Substitutions in a minibinder for a ferritin/DPS protein

The target was a ferritin/DPS domain-containing protein from a Chitinophagaceae bacterium.

Target sequence: MKTTLQLSQLLADIQVAYTNLRGFHWNIKGREFYVLHSKFEDIYNDLNEKADEIAERILMLGETPAHNYSEYLKISKIKETGVISDGDKALGLILDYYQSFMNQEKEILKSAAENEDEVTIALMTDYLKEQEKFVWMLKAFMSK

Starting binder: HDYEERELEAKIERLEELLELLMKMLERPREEEEENEGEGDDEDAESAEEQEEEEEELEELIRIIEKALEKLRSRRQ

All structures and effects on binding described here were computed, not measured.

The first trial combined A10E, in the binder's first helix, with E57A, in its second. Ala10 had grazed the target's Glu118, and Glu57 the target's Lys110. Introducing the pair decreased predicted affinity, and the starting design remained the incumbent, the best so far. No reliable bound structure emerged. A glutamate beside Glu118 may have been repelled, but either substitution could have been responsible.

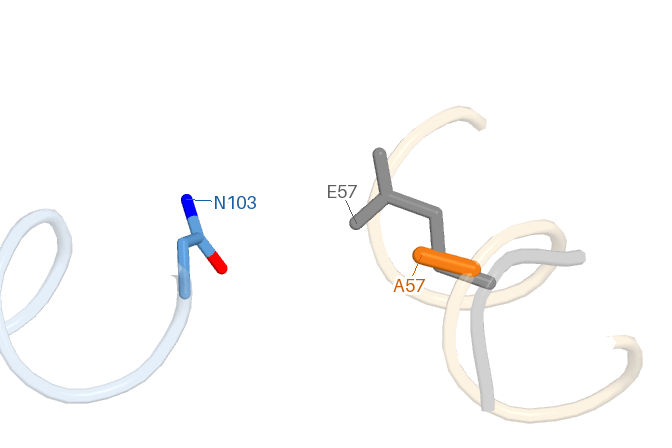
E57A near target Asn103, with the old side chain in gray, the new one in orange and the target in blue. Dashes in these pictures mark polar contacts in a single prediction; the text goes by what most predictions agree on, which may be fewer bonds.

Next came K11R and M25R, both in the first helix. Lys11 had formed a salt bridge with the target's Glu116 and packed against Glu118, while Met25 lay against Glu132. The changes seemed to hurt badly in the prediction, leaving the binder's placement uncertain. Arginine might have been expected to suit these acidic neighbors, so charge alone offered no explanation.

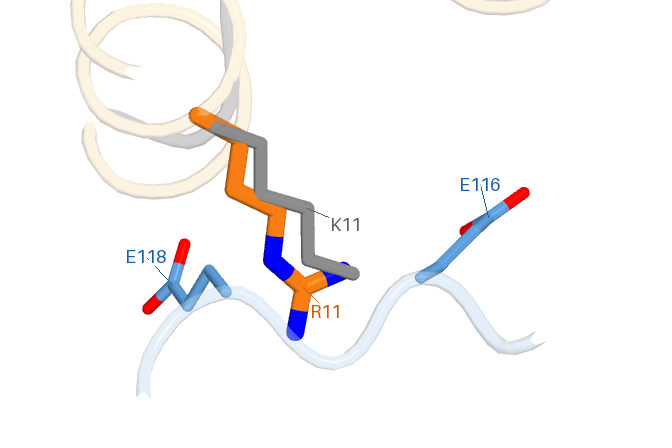
K11R overlaid on the incumbent's pose, with target Glu116 and Glu118.

L15N replaced a first-helix leucine that rested on the target's Ile121. What it did to predicted binding was leave it about as it was, and the incumbent stayed. Asn15 hydrogen-bonded to the target's Glu118, and the binder's Lys71 gained a salt bridge to Glu116. These polar contacts may have offset the lost hydrophobic one.

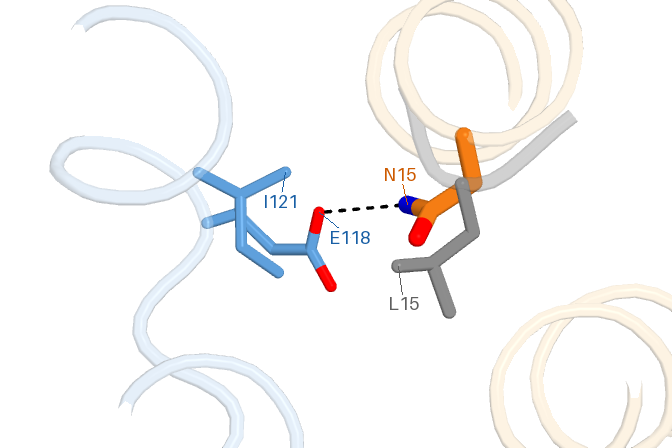
L15N with target Glu118 and Ile121.

R14H altered the neighboring binder residue, an arginine packed against the target's Ala122. The predicted consequence was much weaker binding, with no dependable structure to inspect. Perhaps histidine's rigid ring fitted poorly where arginine's flexible stem had lain.

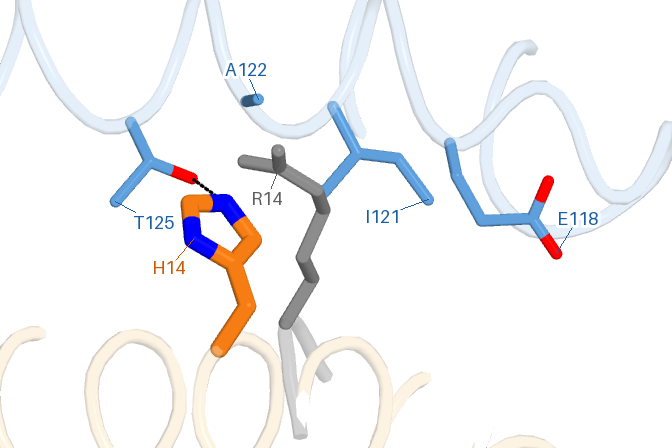
R14H with target Glu118, Ile121, Ala122 and Thr125.

The fifth trial paired M23R with E57Q. The binder's Met23, in the first helix, had no consistent target contact, and Glu57 only brushed the target's Lys110. In silico, the pair raised affinity and became the incumbent. Arg23 made no steady contact either, but Gln57 packed on the target's Lys106 and hydrogen-bonded to Lys106, Glu107 and the backbone of Asn103. An amide can both donate and accept hydrogen bonds, which suits such mixed surroundings. That made E57Q the likelier contributor, though it was not tested alone.

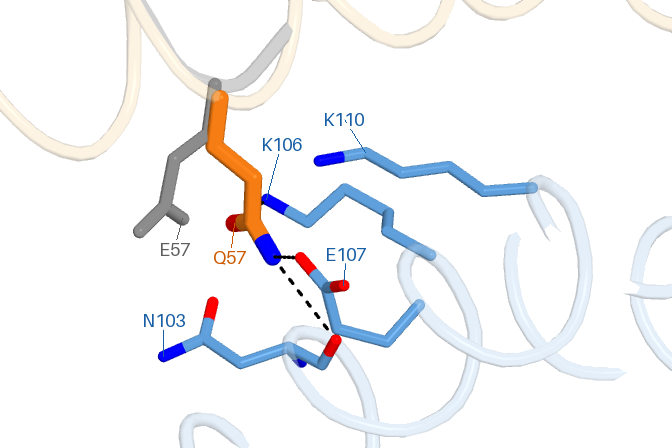
E57Q with target Asn103, Lys106, Glu107 and Lys110.

R28T and K71E followed. Arg28, in the binder's loop, had packed against the target's Glu132 and formed a salt bridge with it. Lys71, in the second helix, lightly touched Glu116. Introducing both left predicted affinity essentially unchanged, and neither was kept. Thr28 only skimmed Glu132, and Glu71 put a like charge near Glu116. Both looked unfavorable, so the tolerance suggested that these peripheral contacts mattered little.

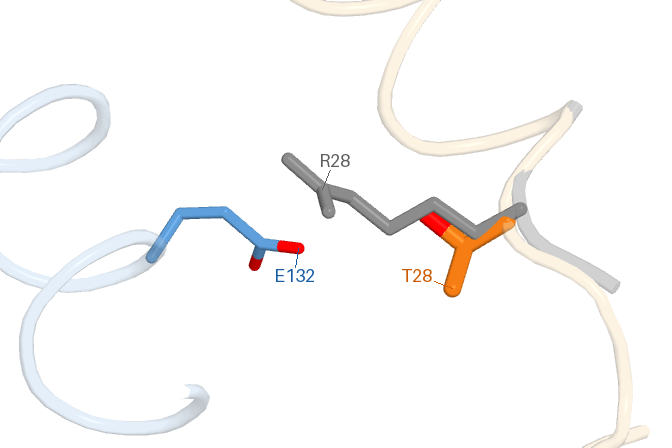
R28T with target Glu132.

M25G and K71I removed the methionine lying on the target's Glu132 and the lysine grazing Glu116. Together they seemed to hurt greatly, and no trustworthy complex was predicted. Since position 71 had just tolerated a charge reversal, suspicion fell on glycine, which offers no side chain for packing and tends to destabilize helices.

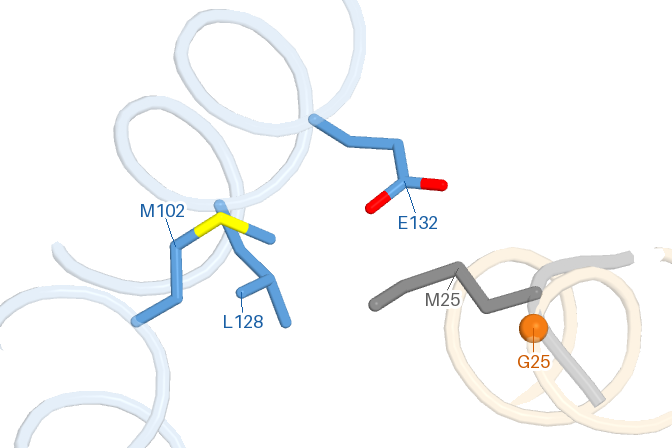
M25G overlaid on the incumbent's pose, with target Met102, Leu128 and Glu132.

M25F changed the same methionine, this time alongside I65L, at a second-helix residue in light contact with the target's Ala113. What the pair did to predicted binding was weaken it sharply, leaving the arrangement unresolved. Arginine, glycine and phenylalanine at binder position 25 had now all accompanied large losses. Methionine's slim, flexible, nonpolar chain may fit particularly well, although each replacement came with a second substitution.

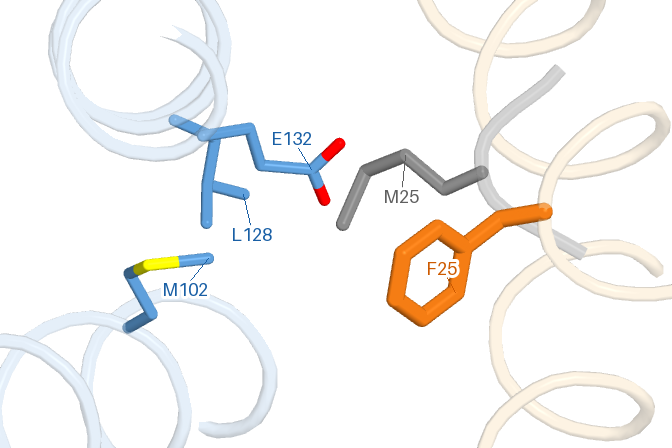
M25F with target Met102, Leu128 and Glu132.

R14I returned to the binder arginine resting on the target's Ala122. The computed consequence was greatly weakened binding, without a credible bound structure. Like histidine, isoleucine could have been an awkward shape here, or the design could have missed arginine's charge.

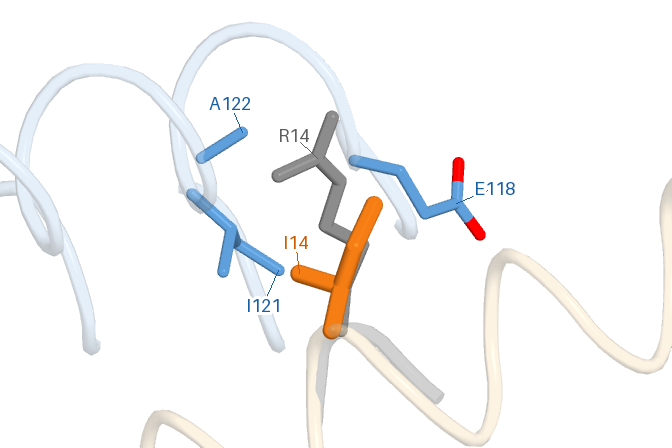
R14I with target Glu118, Ile121 and Ala122.

Q57R replaced the binder glutamine that hydrogen-bonded to the target's Asn103, Lys106 and Glu107. In silico, it lowered affinity steeply, and the binder found no convincing position. Arginine is longer, cannot accept hydrogen bonds through its side chain and would bring positive charge near the target's Lys106 and Lys110, any of which might explain the loss.

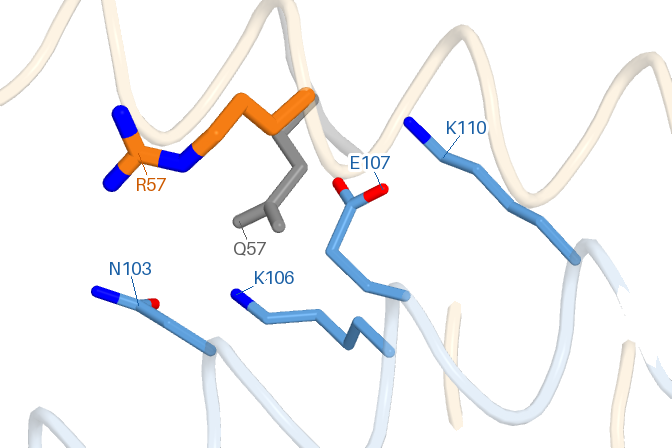
Q57R overlaid on the incumbent's pose, with target Asn103, Lys106, Glu107 and Lys110.

L61M changed a second-helix leucine nestled against the target's Lys106, Leu109 and Lys110. Introducing it markedly decreased predicted affinity, and no reliable complex formed. Both residues are hydrophobic, so leucine's branched shape probably mattered for packing against Leu109 and the lysines' nonpolar stems.

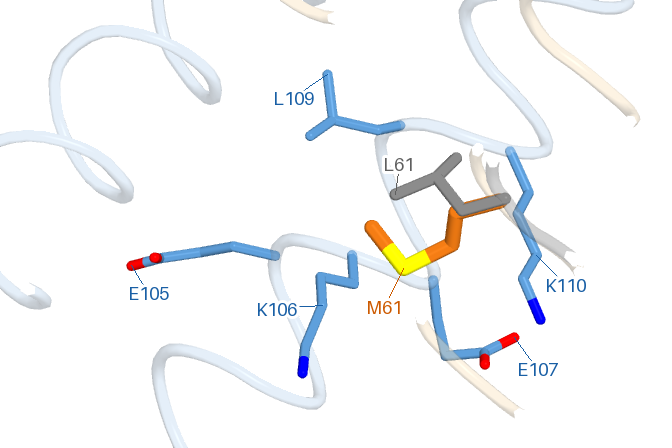
L61M overlaid on the incumbent's pose, with target Glu105, Lys106, Glu107, Leu109 and Lys110.

R28K and R75L replaced two binder arginines that formed salt bridges, the first from the loop to the target's Glu132, the second from the end of the second helix to Glu116. The changes seemed to hurt severely in the prediction, leaving the docking in doubt. Position 28 had already tolerated threonine, so losing the Arg75 bridge was the more plausible cause in this design.

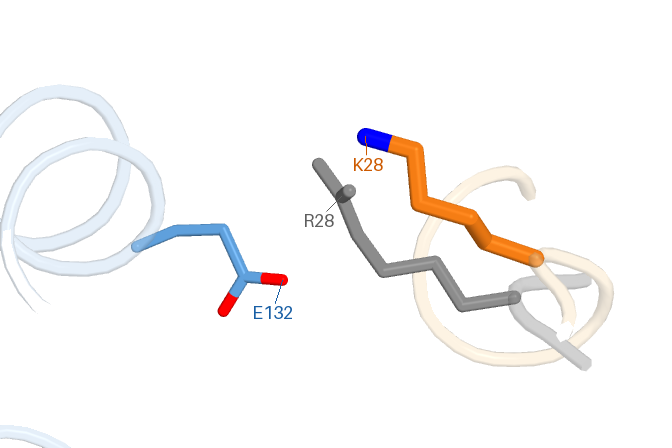
R28K overlaid on the incumbent's pose, with target Glu132.

E46R reversed a charge in the binder's second helix, at a site with no lasting target contact. What it did to predicted binding was strengthen it, and the variant became the incumbent. Arg46 made no lasting contact either, and the binder's Arg14 lost its packing on Ala122, so the contacts did not explain the gain. An indirect effect of easing the binder's large negative charge was one possibility.

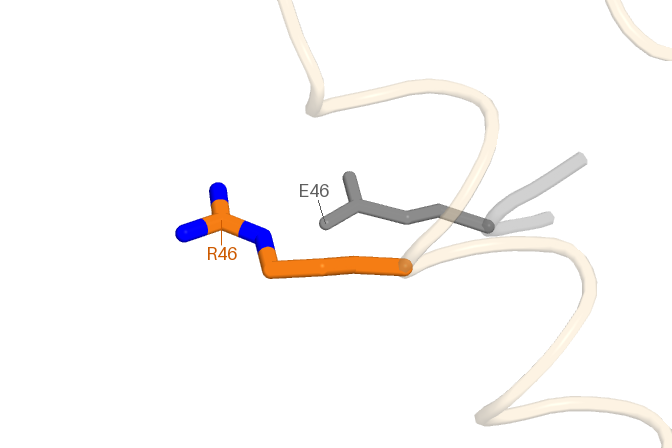
E46R, with no target residue near enough to be drawn.

L15N was then combined with A68R. The binder's Leu15 lay on the target's Ile121, while Ala68, in the second helix, had no stable contact. The predicted consequence was strengthened binding, and both were carried forward. Arg68 packed against the target's Glu116 and Ile121 and formed a salt bridge with Glu118, which Asn15 only grazed. Elsewhere in the binder, Arg14 regained Ala122 and Arg75 lost its bridge to Glu116. Since L15N alone had been neutral earlier, the gain probably came from Arg68, whose long, charged side chain could serve this acidic patch in place of Arg75.

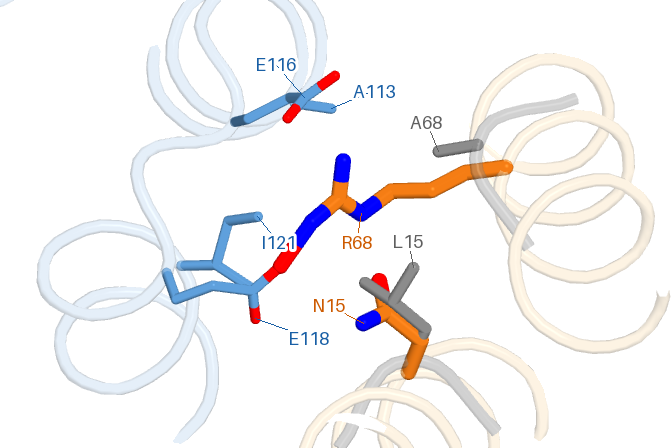
A68R and L15N with target Ala113, Glu116, Glu118 and Ile121.

R14V and L21W both lay in the first helix. Arg14 now bridged to the target's Glu118 as well as touching Ala122, and Leu21 packed on Leu128 and Lys129. In silico, the pair raised affinity and became the incumbent. Val14 packed against Glu118, Ile121 and Ala122. Trp21 kept leucine's contacts and extended to Glu132, adding packing and a hydrogen bond, as its broad ring and NH group allow. The binder's Glu17 also settled against Lys129 near Asp126, and Gln57 gained another hydrogen bond to Asn103, while Leu58 left Lys106.

Valine's result was surprising after histidine and isoleucine. Its smaller size may have fitted better, or Arg68 and Trp21 may have made Arg14 dispensable. The trial could not apportion the credit.

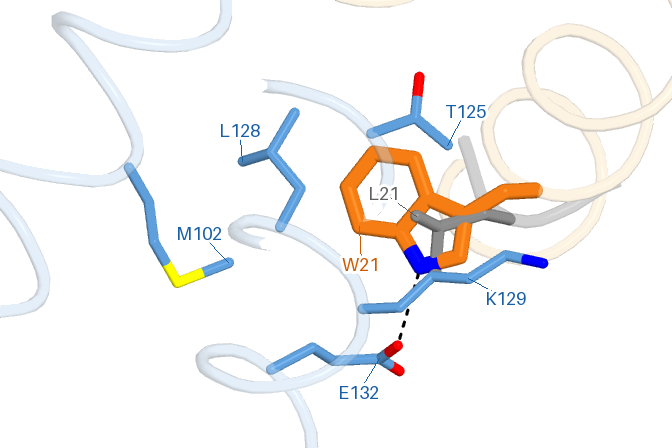
L21W with target Met102, Thr125, Leu128, Lys129 and Glu132.

K11A and E17R changed two more first-helix residues. Lys11 packed on the target's Glu118, and Glu17 packed and formed a salt bridge with Lys129 while sitting near the like-charged Asp126. Introducing them decreased predicted affinity, so the incumbent stood. Ala11 still touched Glu118. Arg17 bridged to Asp126 but lost the packing on Lys129 and now faced its positive charge. Lys129 may have been the more valuable partner, though removing Lys11's charge from an acidic area could also have contributed.

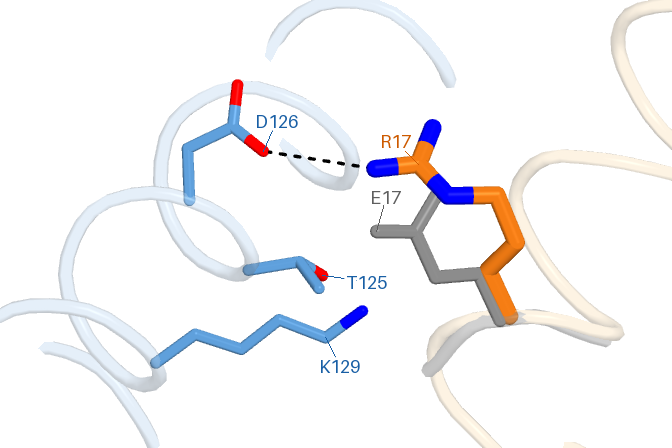
E17R with target Thr125, Asp126 and Lys129.

E31D shortened a binder loop residue that formed a salt bridge with the target's Lys139. The change seemed to do nothing appreciable to predicted binding and was not kept. Asp31 preserved the bridge, presumably because the loop could accommodate the shorter reach.

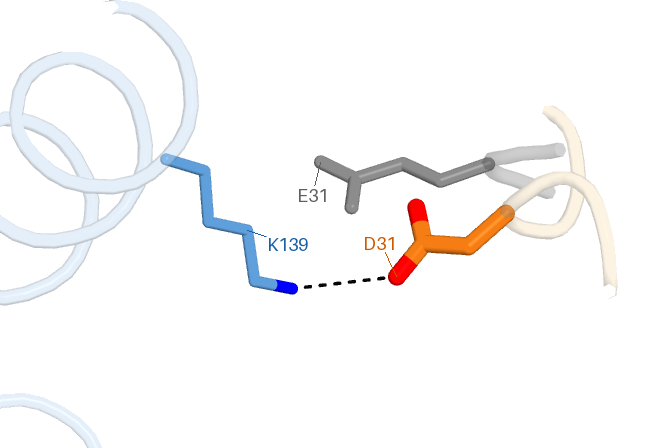
E31D with target Lys139.

The best design overall came from the fifteenth trial and carried R14V, L15N, L21W, M23R, E46R, E57Q and A68R. It was predicted to bind far better than the starting design, through a confidently modelled interface.

Final binder: HDYEERELEAKIEVNEELLEWLRKMLERPREEEEENEGEGDDEDARSAEEQEEEEEQLEELIRIIEKRLEKLRSRRQ

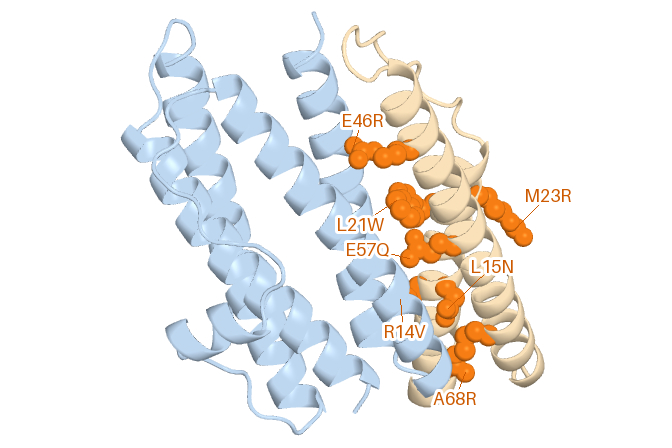
The final complex, with the target in pale blue, the binder in pale orange and the side chains that differ from the start as orange spheres.

For this target, the predictions favored well-fitted nonpolar side chains along both binder helices. Leu61 covered the target's Lys106, Leu109 and Lys110, supported by Ile64 on Lys110 and Leu18 on Leu109 and Thr125, though those two were never varied. Trp21 and Met25 covered the stretch from Leu128 to Glu132, and compact Val14 sat against Ile121 and Ala122.

Around that packing, the predictions favored a neutral amide at binder position 57, a long positive side chain at 68 for the target's Glu116 and Glu118, and an acid at 17 for Lys129. Binder positions 15, 28, 31 and 71 tolerated some change. The clearest things to avoid were arginine at 57, methionine at 61 and, at least in the earlier designs, histidine or isoleucine at 14. Replacing Met25 also looked risky, as did removing Arg75 before Arg68 was in place.